# Designing a nanobody against ribosomal protein uL13

The target is large ribosomal subunit protein uL13, from Bilateria: MGLSNRAIIIDGKNHLLGRLASIVAKKLLQGDKVVVLRAEEIVISGNFHRSKLKYMSFLRKRCNINPARGAFHYRAPGKIFWRTVRGMLPHKTNRGNEALKNLRAYEGVPAKYQKTKSLHAPSASRFRLQPRRKFCVVGRLSHEVGWQFQDVVAKLEAKRKVKGAAYFEQKKKMDKLAVQAKKNAAPKIAQYQKIIEALGYN

The starting nanobody, numbered sequentially along its chain, is: QVQLVESGGGLVQPGGSLRLSCAASRSTSLYFSSGWYRQAPGKERESVASHLFVWFIFYADSVKGRFTISRDNAKNTVYLQMNSLKPEDTAVYYCTTDRLDDDEDSWGQGTQVTVSS

None of these binders has been made or tested, so every structure and every effect on binding is a prediction.

1. What does D105→N do in the binder's CDR3 loop? It is expected to hurt. The change removes a negative charge while keeping the side chain's shape, but neither version can be placed reliably on the target, so no contact explains the result. The starting design remains the baseline.

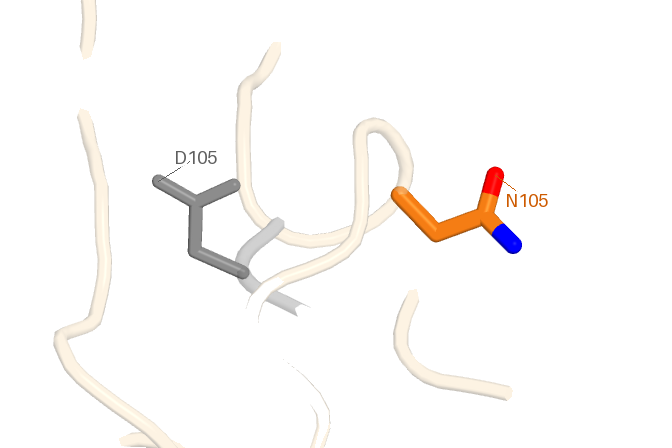
D105→N, with the old binder laid onto the new pose, the old side chain gray and the new one orange; target residues, blue in these close-ups, are too distant to be drawn here. Throughout, dashed lines are the polar contacts of just the one model drawn; a bond that most other predictions lack is treated as absent in the text.

2. How does the binder fare with F58→M in CDR2 and L100→T in CDR3? This mutant comes out behind in the prediction. An aromatic ring becomes a flexible chain and a leucine becomes smaller and more polar. With the binding mode still uncertain, the cause is unclear, and both changes are dropped.

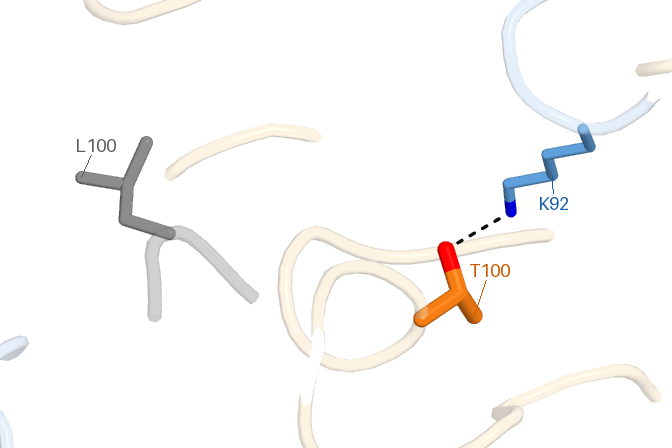
L100→T beside target K92, with the old binder laid onto the new pose.

3. What happens with L52→F in CDR2? Predicted binding is greatly improved, and this mutant becomes the baseline. The binder now has a well-defined pose, in which F52 rests against target T84, G87 and M88. Glycine has no side chain, so G87 probably leaves a shallow hollow on the helix that a broad, flat ring covers better than leucine can.

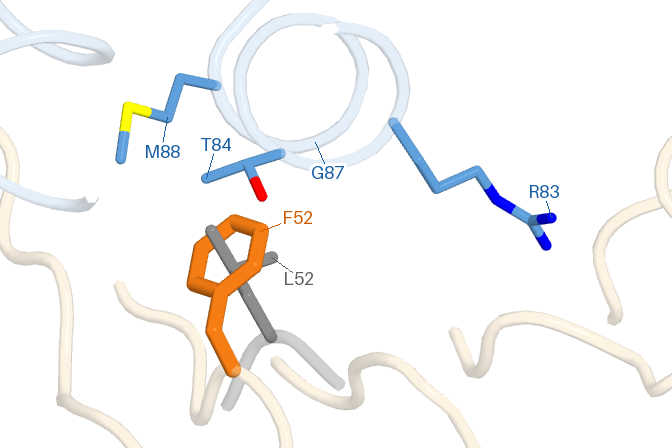
L52→F with target R83, T84, G87 and M88.

4. What is the effect of F32→Q in CDR1? It is predicted to be strongly deleterious. Binder F32 sits against target Y55, F58, R83 and T84, and with glutamine there the pose becomes uncertain. A polar amide is probably a poor substitute for a ring nestled beside the target's aromatics, and the baseline keeps F32.

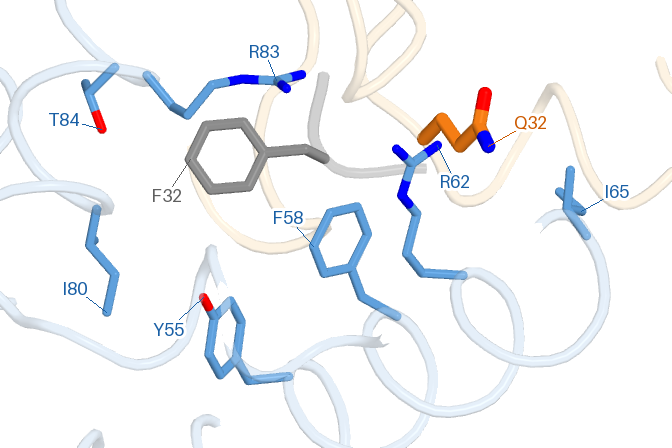
F32→Q with target residues including Y55, F58, R83 and T84.

5. What comes of pairing F53→M with F58→Y in CDR2? The pair is expected to enhance affinity, and both join the baseline. Binder M53 keeps the old ring's contacts with target K54 and Y55, though in this model not with target F58. Binder Y58 still meets target M88 and now reaches S22, a polar neighbor that may suit its hydroxyl. Binder W55 also gains contact with target S51. Neither change can be credited alone.

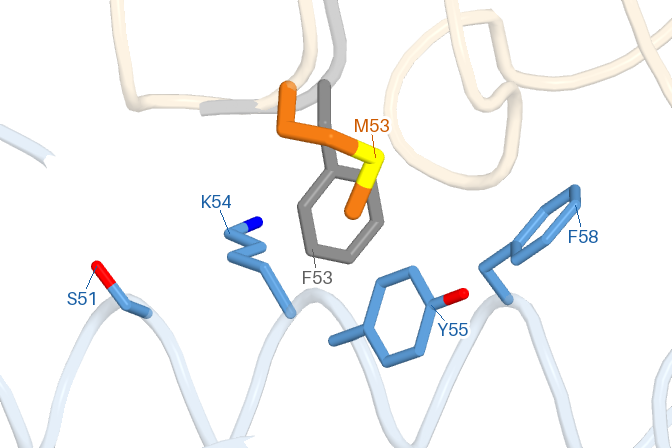
F53→M with target S51, K54, Y55 and F58.

6. How does V54→F in CDR2 compare with the baseline? Predicted binding is reduced, so valine stays. The ring touches the same target residues, R50 and K54. Nearby, binder M53 picks up target F58 while binder W55 loses its packing against target S51, which suggests that the extra bulk disturbs the loop without finding a new partner of its own.

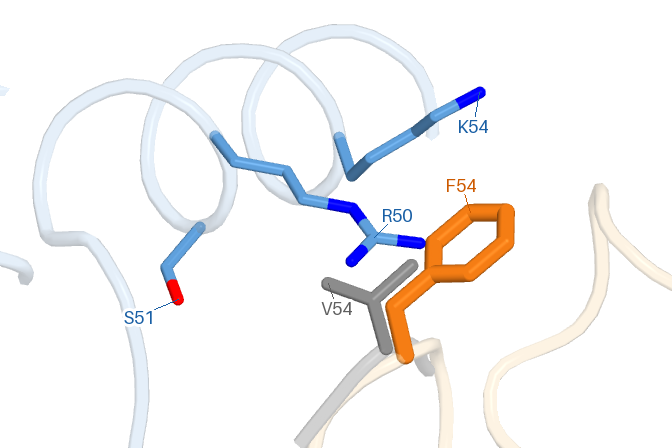
V54→F with target R50, S51 and K54.

7. What do L30→N and Y31→V do together in CDR1? They are expected to help, and both are carried forward. Binder position 30 still lies against target S57, position 31 still only grazes target F58, and binder Y37 loses its packing against target L89. These contacts do not explain the gain, though they suggest that neither position needs its original side chain.

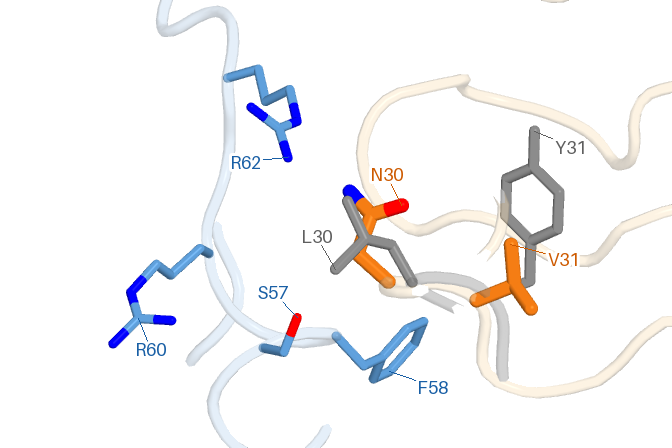
L30→N and Y31→V with target S57, F58, R60 and R62.

8. What if CDR1 takes S29→N and F32→I? The mutant falls far behind in the prediction and is set aside. Binder position 29 trades a backbone hydrogen bond to target K54 for contacts with target F58 and R62. Binder I32 keeps only R83 among the ring's target partners, and the pose shifts, taking binder F52 off target T84 and G87. Hydrophobicity alone may be insufficient at position 32, although N29 could share the blame.

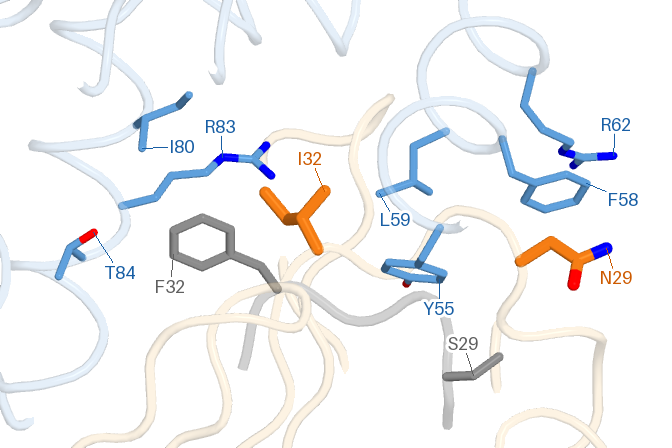
F32→I and S29→N with target residues including Y55, F58, R62 and R83.

9. Where do F32→G in CDR1 and S50→E in CDR2 leave the binder? They are expected to reduce affinity sharply, and neither is kept. No reliable pose remains. Glycine removes the ring that met target Y55, F58, R83 and T84, while glutamate adds length and charge where serine just brushed target G87. Losing the ring could be enough, judging by mutant 4.

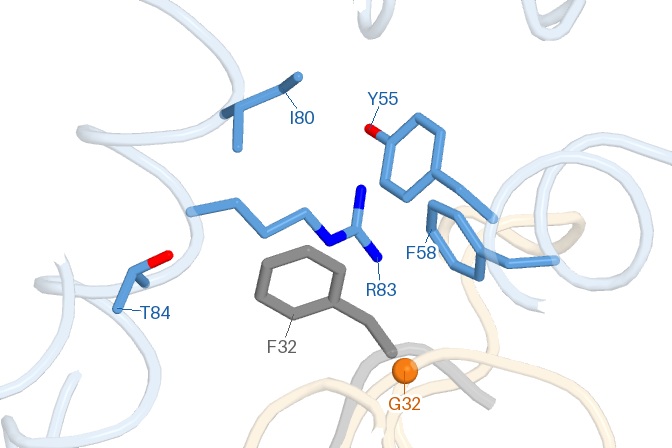
F32→G, laid onto the earlier design's pose, with target Y55, F58, I80, R83 and T84.

10. What does S29→G do in CDR1? Predicted binding is essentially unchanged, and the baseline keeps serine. Both residues hydrogen bond to target K54 through the binder's backbone. That bond needs no side chain, which is probably why removing the serine's matters so little.

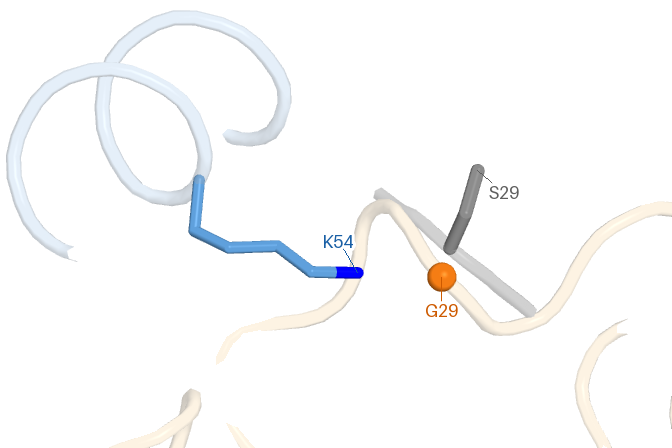
S29→G with target K54.

11. How do N30→P in CDR1 and F56→I in CDR2 play out? The pair is predicted to be highly deleterious and is discarded. In the baseline, binder N30 touches target S57 and binder F56 spans target L17, G18, T84 and M88; the mutant cannot be placed with confidence. Proline may strain its loop, isoleucine may cover too little of that patch, or both.

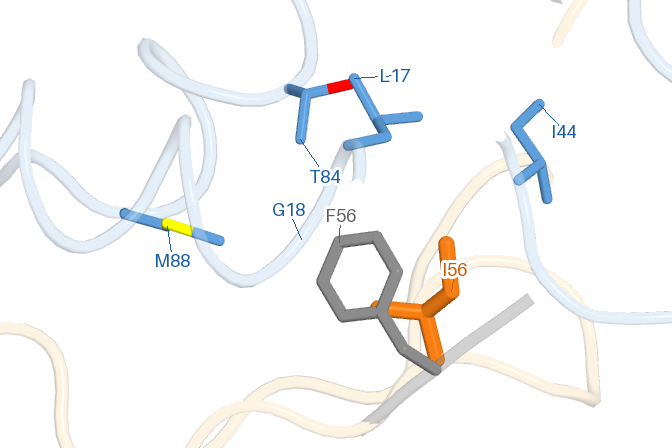
F56→I, laid onto the earlier design's pose, with target L17, G18, I44, T84 and M88.

12. What about N30→Q in CDR1 with D101→P in CDR3? This combination is predicted to be about neutral, so the baseline stands. Binder Q30 keeps the contact with target S57, while P101 gives up the aspartate's glancing contacts with target K61 and R62. In the binder's framework, Y37 gains packing against target L89 and P90, and R45 against target T93. Extra contacts need not mean a better prediction.

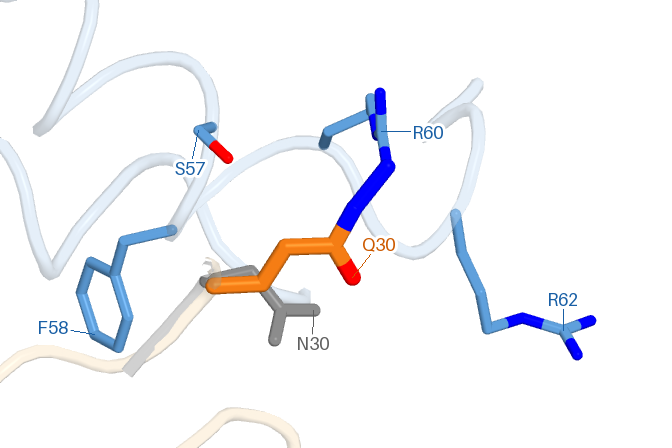
N30→Q with target S57, F58, R60 and R62.

13. What follows from F56→Y in CDR2 and D98→N in CDR3? They are expected to hurt badly and are not kept. Binder Y56 holds on to target G18 and M88 but loses L17 and T84. Binder D98 forms salt bridges with target R83 and R86, whereas neutral N98 only hydrogen bonds to R83. Binder F32 also leaves target Y55 and F58. Either the lost charge or a hydroxyl in a snug site could be responsible.

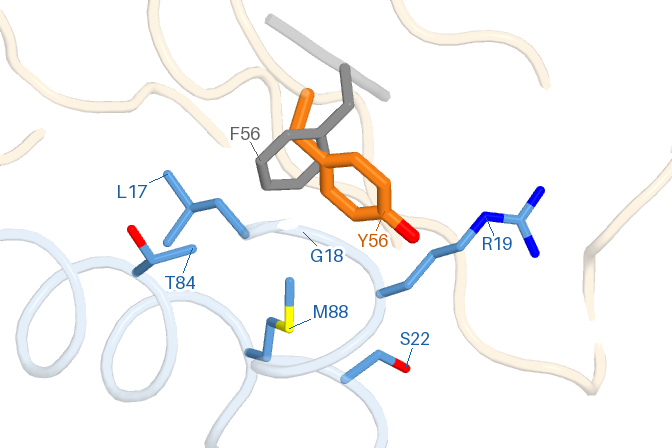
F56→Y with target L17, G18, R19, S22, T84 and M88.

14. How does the binder respond to V31→P in CDR1 and F52→Y in CDR2? Predicted binding is greatly reduced, leaving the baseline as it is. Where V31 skimmed target F58, P31 makes a backbone hydrogen bond to target Y55. Binder Y52 bonds to the backbone of target T84 but no longer covers G87 and M88. The pose shifts and binder F32 loses target Y55 and F58, so the new hydrogen bonds seem a poor trade for the lost packing.

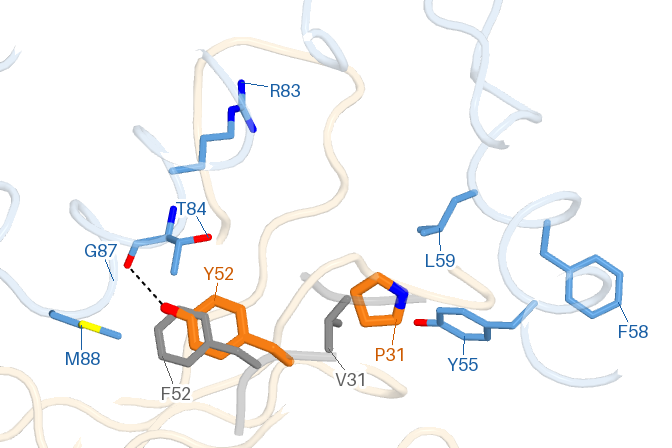
F52→Y and V31→P with target residues including Y55, F58, T84, G87 and M88.

15. What results from V54→F in CDR2 with D98→E in CDR3? The mutant comes out far behind in the prediction and is dropped. Binder E98 keeps the salt bridges to target R83 and R86, and F54 retains target K54 but not R50. Despite new contacts elsewhere, binder S29 loses its bond to target K54, and F32 parts from target Y55 and F58. V54→F alone cost less on an earlier baseline, so the longer acid may be nudging the binder out of place.

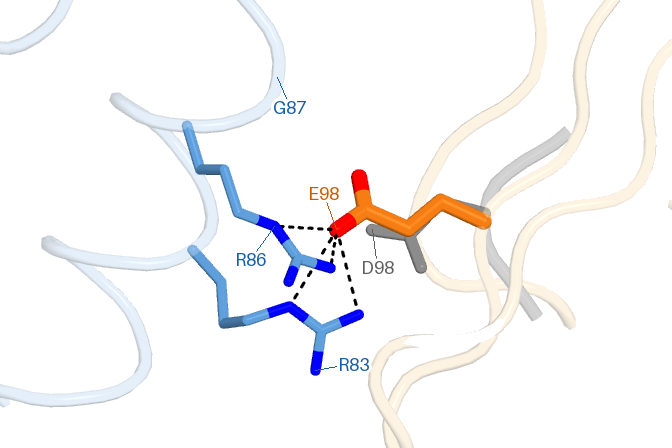
D98→E with target R83, R86 and G87.

16. What happens when F32→V in CDR1 accompanies D101→Y in CDR3? Predicted affinity drops steeply, and the baseline holds. The model no longer settles on a pose. Binder D101 was only at the fringe of target K61 and R62, so the likelier cause is that valine cannot fill the ring's place beside target Y55 and F58, though the bulky tyrosine may contribute.

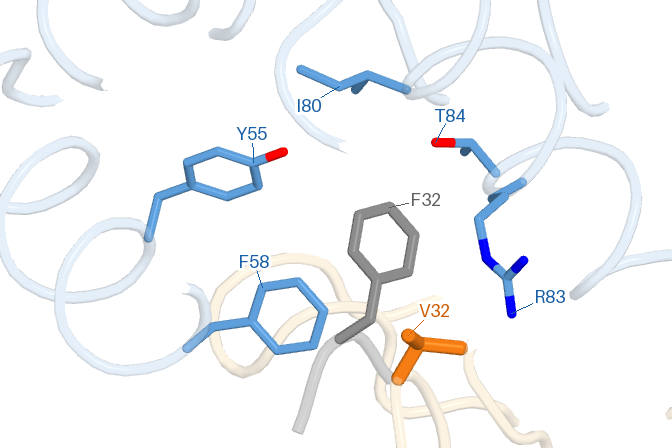
F32→V with target Y55, F58, I80, R83 and T84.

17. How do F52→I in CDR2 and D103→Y in CDR3 fare? They are expected to reduce affinity greatly, and neither is adopted. Binder I52 touches target T84 but misses G87 and M88, and binder F56 loses target L17, although binder S50 gains a hydrogen bond to the backbone of target G87. Position 103 makes no lasting target contact in either form, which points toward the missing ring without proving it.

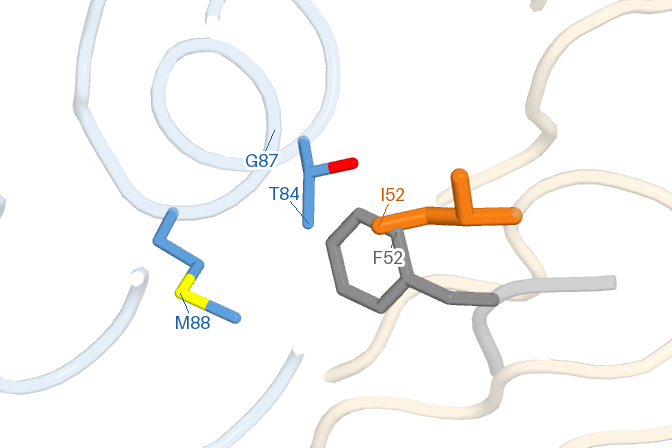
F52→I with target T84, G87 and M88.

18. What do F52→Y and F56→L do together in CDR2? The pair is predicted to be strongly deleterious and is left out. Binder Y52 again bonds to the backbone of target T84 while losing G87 and M88. Binder L56 keeps target L17 and G18 but falls short of T84 and M88. The pose shifts and CDR1 loses contacts too, perhaps because neither changed residue now holds target M88.

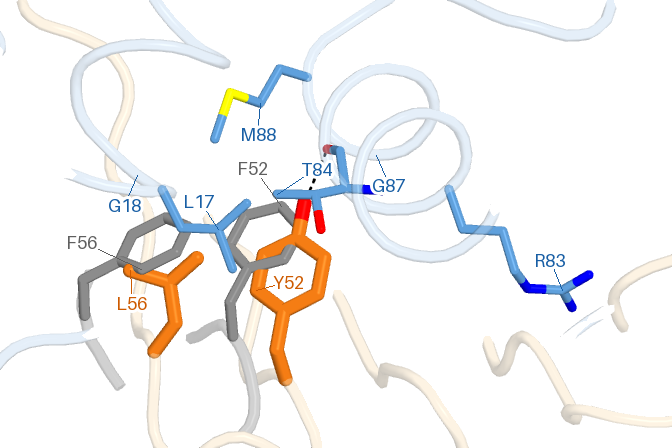
F56→L and F52→Y with target L17, G18, R83, T84, G87 and M88.

The best design overall is mutant 7, which carries L30→N, Y31→V, L52→F, F53→M and F58→Y. It has a confidently modelled interface and comes out far ahead of the start in the prediction.

Its sequence is: QVQLVESGGGLVQPGGSLRLSCAASRSTSNVFSSGWYRQAPGKERESVASHFMVWFIYYADSVKGRFTISRDNAKNTVYLQMNSLKPEDTAVYYCTTDRLDDDEDSWGQGTQVTVSS

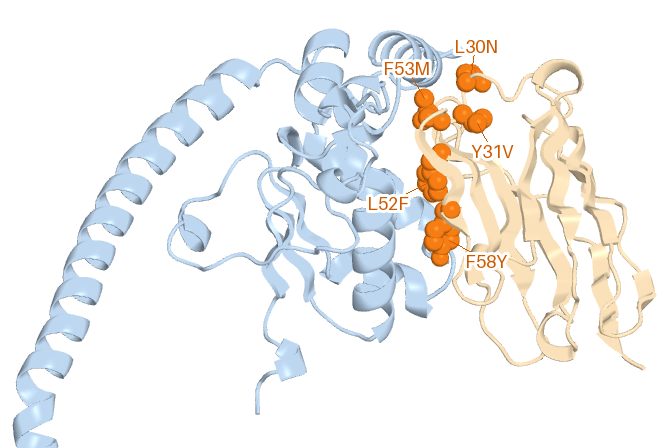
The final complex, with the target pale blue, the binder pale orange and the side chains that differ from the start as orange spheres.

So what does uL13 want from a binder? The predictions favor phenylalanine at binder positions 32, 52 and 56. F32 meets target Y55, F58, R83 and T84; F52 covers target T84, G87 and M88; and F56 links that patch to target L17 and G18. Single changes support the first two, while the case for F56 rests on paired changes. So does the case for aspartate at binder position 98, whose charge and short reach appear to suit target R83 and R86.

Around this core, the predictions favor valine over phenylalanine at binder position 54, M53 together with Y58, and N30 together with V31. Binder W55 lies in a largely hydrophobic site that includes target L17, I44, I80 and L141, and binder L100 meets target F58, L59, A71 and Y74. The framework adds hydrogen bonds from Y37 to the backbone of target G87 and L89, and a salt bridge from D61 to target K26. No mutant tests these four binder residues on their own.

There is some freedom at the edges, where G29, or Q30 with P101, leaves predicted binding about the same. In the core, the predictions argue against shrinking the three phenylalanines, giving F52 or F56 a hydroxyl, and neutralizing or lengthening D98. Every mutant containing such a change falls far behind, even when it gains new hydrogen bonds.